Client: The target is a Streptomyces phage tail assembly protein. Its largely helical site mixes greasy methionines and leucines with acidic side chains, so a binder must cover hydrocarbon without stranding charges.

Target: MTFSCADAMAEVENDYKSFELETRAGKSVKLKNLLLLPDAGLKSAMTILGSLDGAKGAGDVSELMPKLRDLLVLVADDTAALKREMADWPVGMAMTVVSAWQEATELGEAQPSEG

Starting nanobody, numbered sequentially: EVQLLESGGGLVQAGDSLRLSCAASGRTFGIIAMGWFRQAPGKEREFVAAIGWHSGSTYYADSVKGRFTISRDNAKNTVYLQMNSLKPEDTAIYYCAALGVGLRRNPLVESHYNYWGQGTQVTVSS

A model of the two together, with the target as the first chain:
């Protein structure tokens, strides 16, 4: 029995959900689950997320926007469409999208309960 | 940066209901989930319930499933815990907590939460 890397990769991509972002221009941009990134991208994304964690993430607002843009570009499948959409975002919009993406991709790993 | 204020605790009889509220203020746009934890006398603090900030997905400890309901009022930045069919075992200090953007983000894990309220006492007499 041969282990198929193509089949396994497809299963991994199906198991680790991504977040769909519709731009104001009507384009669909997929923000990937962190576990779908290659090693270098994952390391970069984790470094950015670590710098946002807790009080550090609430620190210098002037440094916040570049971090949020870089993180979103690292995870996006269509970076050109994303960059066009983000061009006029205030920091609050960028943080809202990052928080929605992280909620959808990381909290989804915990099993939700019926409430 | 984020302030959480719990209210609604009190002394009730077994079988009664209570509704806890947690108002969030400050820089709330980085929150991804809100949760309730409780600490009974002589015990470690334990997870009770959580709700996704954007999705509204809910998570419950097995011990409260079917009796407790977590909900959110987006307009008020407030999370509620409706506690029905209360038991003496539910006696505890109940803490509201917020899970912000960051590295490890599991809504069931206490140490992942960035912001905590002061707690509100719930006492259920037999």

Consultant: Every structure and binding effect here is predicted from modelled interfaces, not measured. Each mutant is compared with the parent, the best nanobody so far.

Client: In the nanobody's CDR1, Gly30 grazes target Met95 and Ser99, while Ile32 packs against Ser99, Glu103 and Leu107. Can G30I with I32V out-bind the parent?

Consultant: No, it is predicted to fall short. Ile30 reaches target Met95, and Val32 keeps the old partners and adds Gln102, so the contacts don't explain the loss.

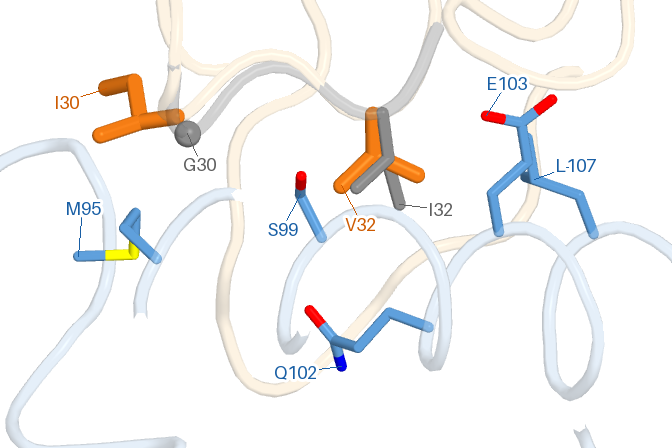
G30I and I32V near target Met95, Ser99 and Glu103, with old side chains gray, new ones orange and target residues blue. Here and below, any dashes link polar atoms that lie close in one sampled model; the text goes by what most predictions agree on, which may be fewer bonds.

Client: In CDR3, Leu103 lies against target Met46, Leu49 and Gly50, and Arg105 salt-bridges target Asp53. Does binding rise after L103F and R105A?

Consultant: No, predicted binding falls. Phe103 keeps only target Met46, and Ala105 only Gln102. Reduced packing is a plausible cause.

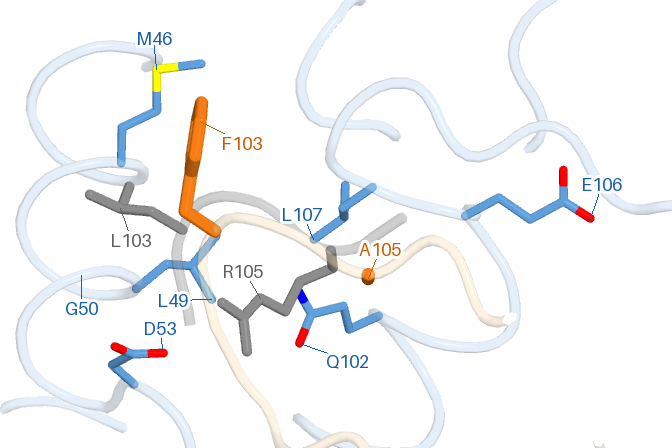
L103F and R105A near target Met46, Asp53 and Gln102.

Client: Ile32 and Arg105 between them touch target Ser99, Gln102, Glu103, Glu106 and Leu107. Does I32T with R105F retain, exceed or fall short of the parent's binding?

Consultant: It falls short in the model. Phe105 packs broadly, but Thr32 keeps only target Ser99, and binder Phe29 and His54 lose their hydrogen bonds to that serine, which may be the cost.

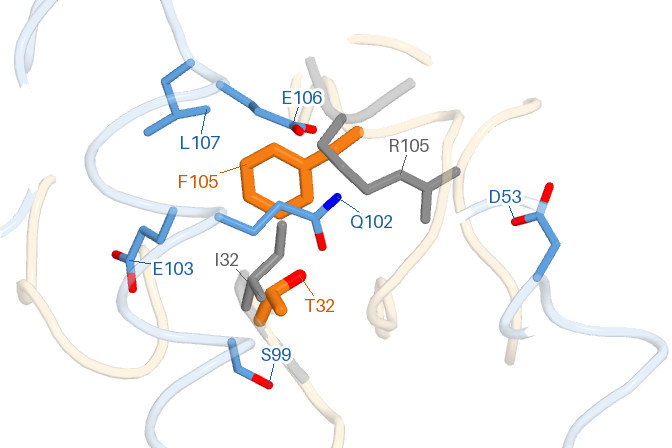
I32T and R105F near target Ser99, Glu103 and Glu106.

Client: In CDR2, Gly56 brushes target Glu103, and Tyr59 hydrogen-bonds to the target's Leu107 backbone. Does binding drop with G56P and Y59F?

Consultant: No, predicted binding holds steady. Pro56 makes no lasting contact, while Phe59 rests on target Leu107, Ala110 and Pro112. The hydroxyl appears dispensable.

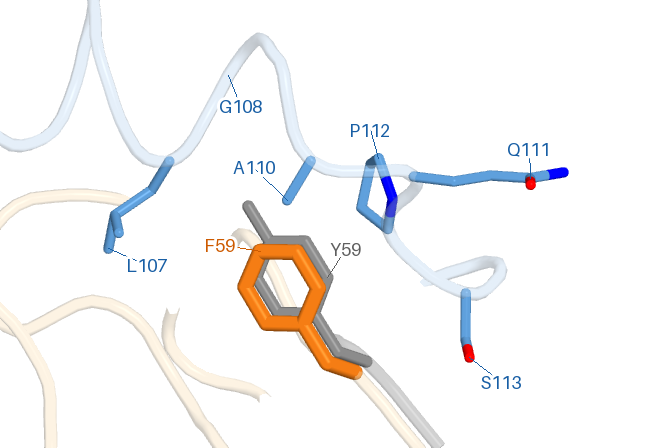
Y59F near target Leu107, Ala110 and Pro112.

Client: Phe29 covers target Met95, and CDR2's Gly52 skims target Glu103 and Leu107. Do F29H and G52N weaken the interaction?

Consultant: Yes, the modelled interaction weakens. His29 trades target Met95 for Gly92 and a hydrogen bond to Thr96. Asn52 meets target Glu103, but binder Tyr59 and Pro107 lose contacts with target Leu107. Uncovering hydrophobic surface may be the penalty.

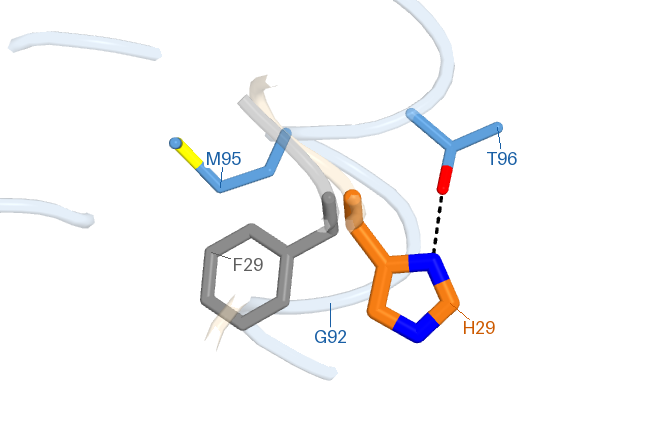
F29H near target Gly92, Met95 and Thr96.

Client: CDR3's Val101 nestles among target Leu52, Met95, Val98 and Ser99, with Ile32 also on Ser99 and Leu103 on Met46. Can I32L, V101T and L103I together out-bind the parent?

Consultant: No, the prediction falls far short. Leu32 and Ile103 keep most of their packing, but Thr101 retains only target Ser99. A hydroxyl probably suits this greasy patch poorly, though it isn't tested alone.

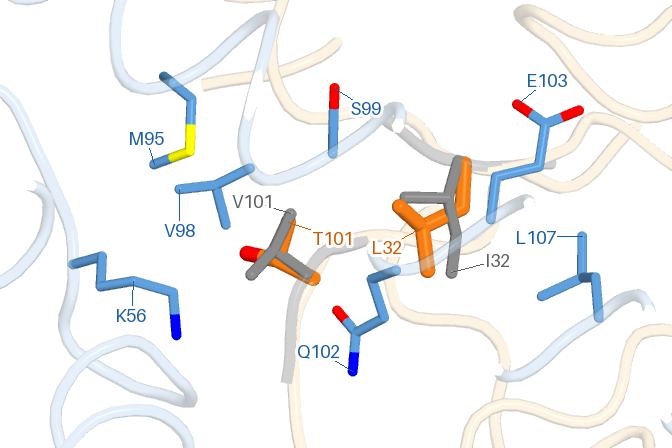
V101T and I32L near target Met95, Val98 and Ser99.

Client: CDR2's Ser57 has no stable partner, and Arg105 pairs with target Asp53. Does binding rise after S57R and R105I?

Consultant: Yes, predicted binding rises, and this becomes the parent. Arg57 hydrogen-bonds to the target's Gly108 backbone. Ile105 gives up the salt bridge but still packs on target Gln102 and Glu106, so that charge pair seems expendable. Either substitution could supply the gain.

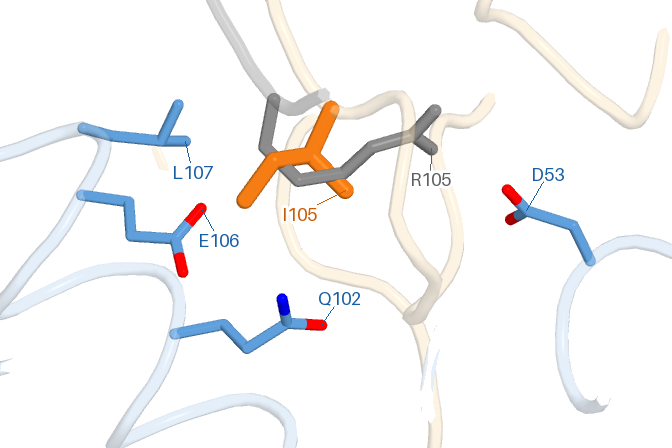
R105I near target Asp53, Gln102 and Glu106.

Client: CDR2's Ser55 hydrogen-bonds to target Glu103 through backbone and side chain, and Leu103 covers target Met46, Leu49 and Gly50. How does S55P with L103R compare with the parent?

Consultant: It is predicted to fall far short, and no reliable binding arrangement emerges. Proline lacks both serine's hydroxyl and its backbone NH, and arginine brings charge to a nonpolar patch. Either might be responsible.

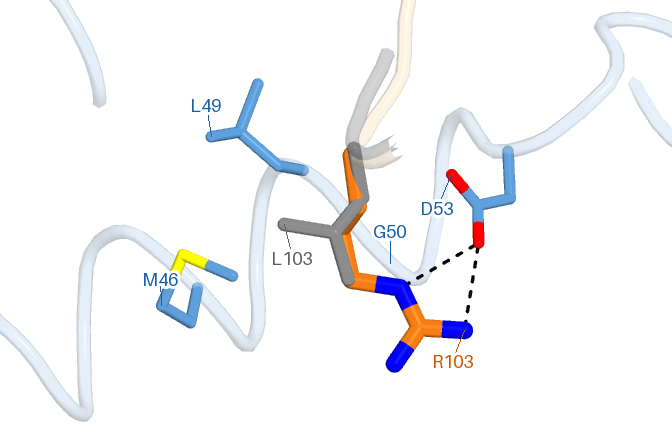
L103R near target Met46, Leu49 and Gly50.

Client: Ile32 and Ile105 both touch target Gln102, and CDR3's Pro107 rests on target Leu107. Does binding drop with I32F, I105K and P107L?

Consultant: Yes, predicted binding drops sharply, and the model cannot place the nanobody with confidence. Crowding at 32 or a looser loop without proline is conceivable, but there are no contacts to check.

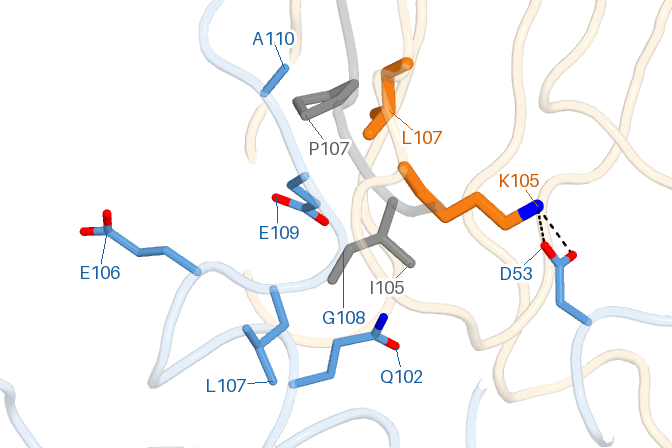
I105K and P107L near target Gln102, Glu106 and Leu107.

Client: Gly52 hardly reaches target Glu103, while Leu103 sits on target Met46, Leu49 and Gly50. Do G52L and L103Q weaken the interaction?

Consultant: No, the modelled interaction tightens, and both carry forward. Binder Leu52 packs against target Glu103 and Leu107, apparently filling spare room. Gln103 preserves leucine's packing and hydrogen-bonds to the target's Met46 backbone, so a neutral amide seems to fit.

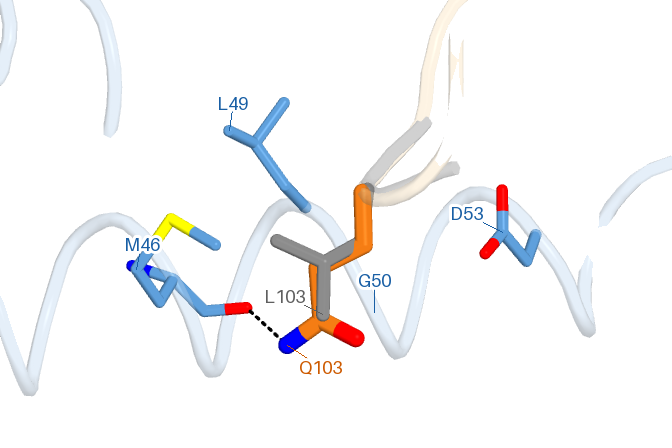
L103Q near target Met46, Leu49 and Gly50.

Client: Val101 occupies the patch around target Val98, and Gly102's backbone bonds to target Gln102. Can V101Y with G102M out-bind the parent?

Consultant: No, it is predicted to fall far short. Tyr101 adds target Leu68 and Met102 keeps the backbone bond, so the contacts offer no explanation. The extra bulk may strain CDR3.

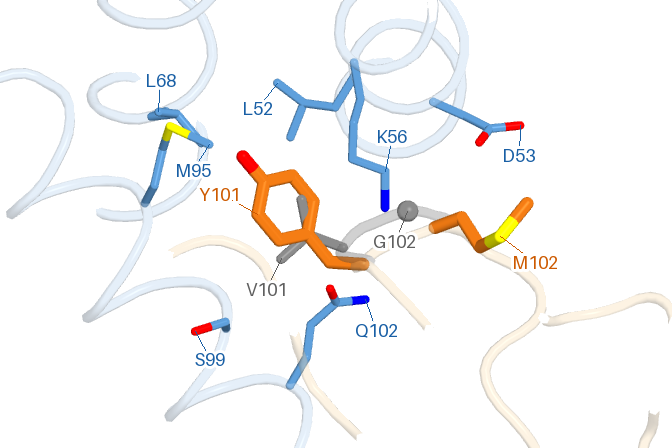
V101Y and G102M near target Leu68, Met95 and Gln102.

Client: Phe29 now touches target Gly92, while Gly30 grazes target Met95 and CDR3's Gly100 grazes target Lys56. Does binding rise after F29G, G30L and G100V?

Consultant: Yes, it rises in the prediction, giving a new parent. Gly29's backbone bonds to target Ser99, Leu30 and binder Arg27 cover target Met95, and Val100 makes only glancing contact. Moving the bulk from 29 to 30 may help, since Ile30 beside Phe29 was part of a losing mutant.

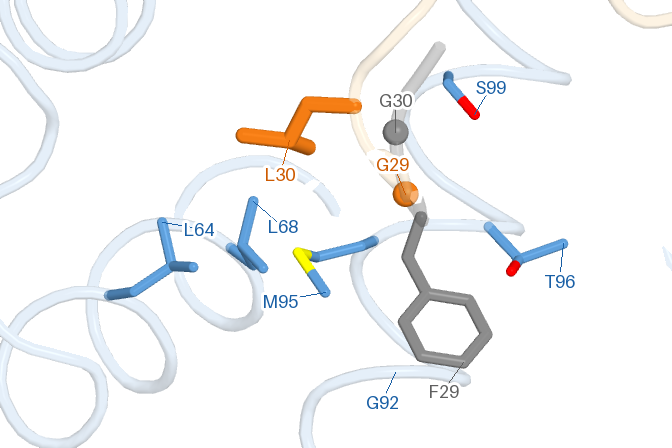
F29G and G30L near target Gly92, Met95 and Ser99.

Client: In CDR3, Asn114 hydrogen-bonds to target Asp53, and Tyr115 to the target's Gly54 backbone. Does N114S with Y115L retain, exceed or fall short of the parent's binding?

Consultant: It is predicted to retain it, and the parent stays. Both bonds vanish, suggesting that they contribute little, perhaps because water can replace them.

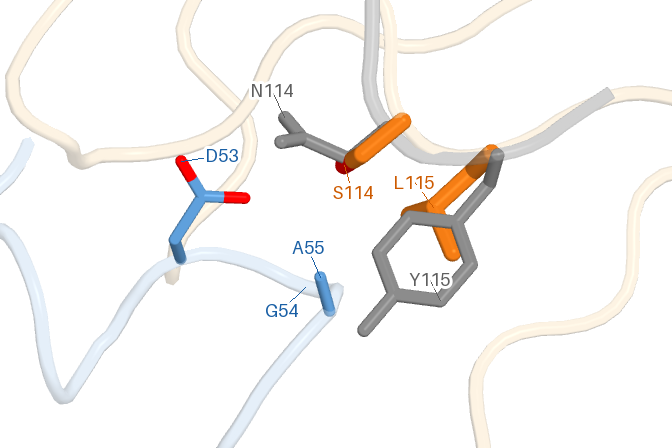
N114S and Y115L near target Asp53 and Gly54.

Client: Leu30 covers target Met95, Ile105 spans target Gln102, Glu106 and Leu107, and Asn114 bonds to target Asp53. Does binding drop with L30N, I105F and N114S?

Consultant: Yes, computed binding drops steeply. Asn30 puts a polar group against target Met95, Phe105 keeps only Glu106, and Ser114 loses the bond. Since N114S appeared tolerable before, the other two are likelier causes.

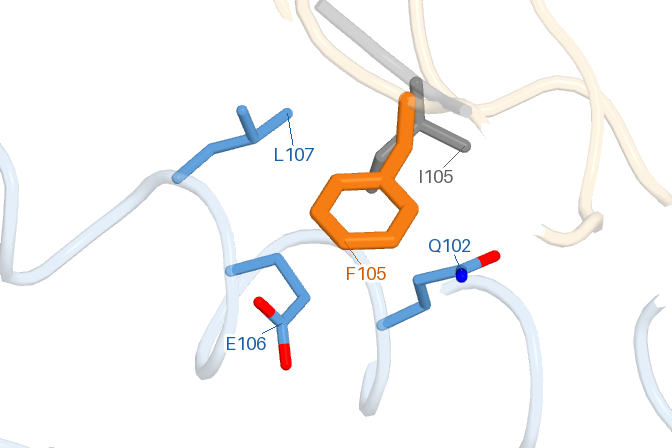
I105F near target Gln102, Glu106 and Leu107.

Client: Gly29's backbone bonds to target Ser99, and CDR2's Thr58 has no lasting partner. Do G29E and T58L weaken the interaction?

Consultant: No, the predicted interaction is essentially unaffected, so neither is kept. Glu29 preserves the bond and touches target Gly92 and Met95, while Leu58 just brushes Ser113. With Leu30 present, the side chain at 29 seems to matter little.

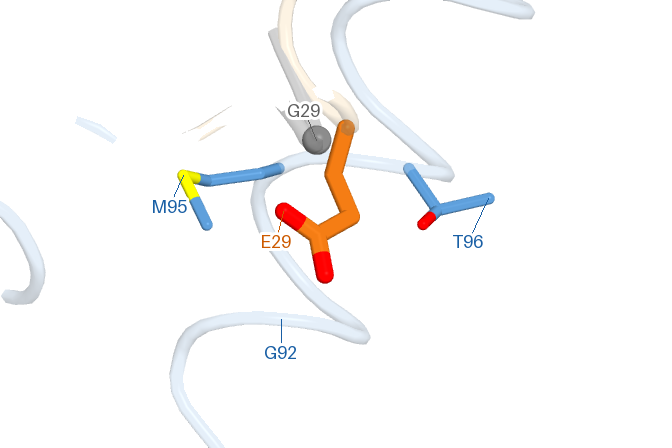
G29E near target Gly92 and Met95.

Client: Leu30 rests on target Met95, and Ile32 on target Ser99, Gln102 and Glu103. Can L30K with I32H out-bind the parent?

Consultant: No, it is predicted to fall far short, with no trustworthy placement. Both replace hydrocarbon with polar groups, which may be costly to bury.

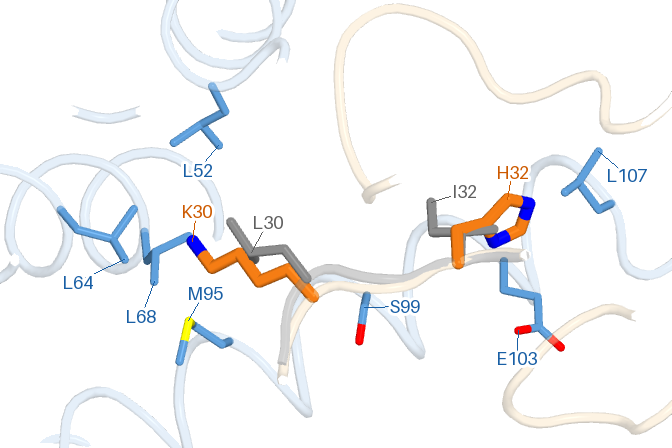
L30K and I32H, overlaid on the parent's pose, near target Met95, Ser99 and Glu103.

Client: Which design is best overall?

Consultant: The one carrying F29G, G30L, G52L, S57R, G100V, L103Q and R105I. It has a confidently modelled interface and is predicted to bind far better than the start.

Final nanobody: EVQLLESGGGLVQAGDSLRLSCAASGRTGLIIAMGWFRQAPGKEREFVAAILWHSGRTYYADSVKGRFTISRDNAKNTVYLQMNSLKPEDTAIYYCAALVVGQRINPLVESHYNYWGQGTQVTVSS

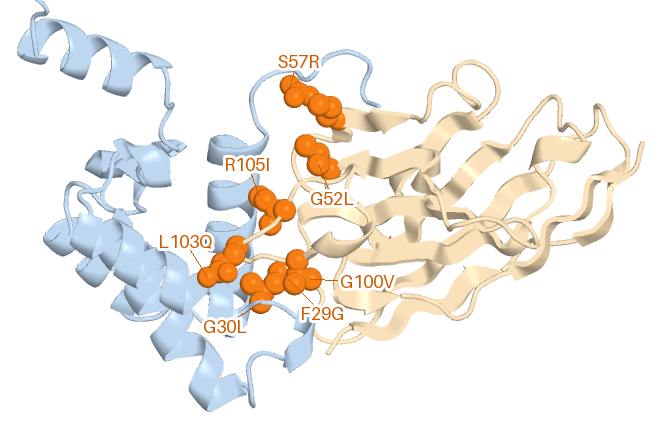
The final complex, with the target pale blue, the binder pale orange and changed side chains as orange spheres.

Client: What does this target want from a binder?

Consultant: The predictions favor aliphatic packing along the target helix from Met95 to Leu107, using binder Leu30, Ile32, Leu52, Val101 and Ile105. Around it, they favor hydrogen bonds from binder residues 53 to 55 to target Glu103, from His54 to Ser99, from the Gly102 backbone to Gln102, and from Gln103 and Arg57 to the target backbone. The binder side chains at 114 and 115 look replaceable, and the salt bridge to target Asp53 looks unnecessary.

They disfavor replacing Ile32, polar groups at 30, polarity or bulk at 101, phenylalanine at 103 or 105, arginine at 103 and proline at 55. Every substitution came with others, so each individual preference remains an inference.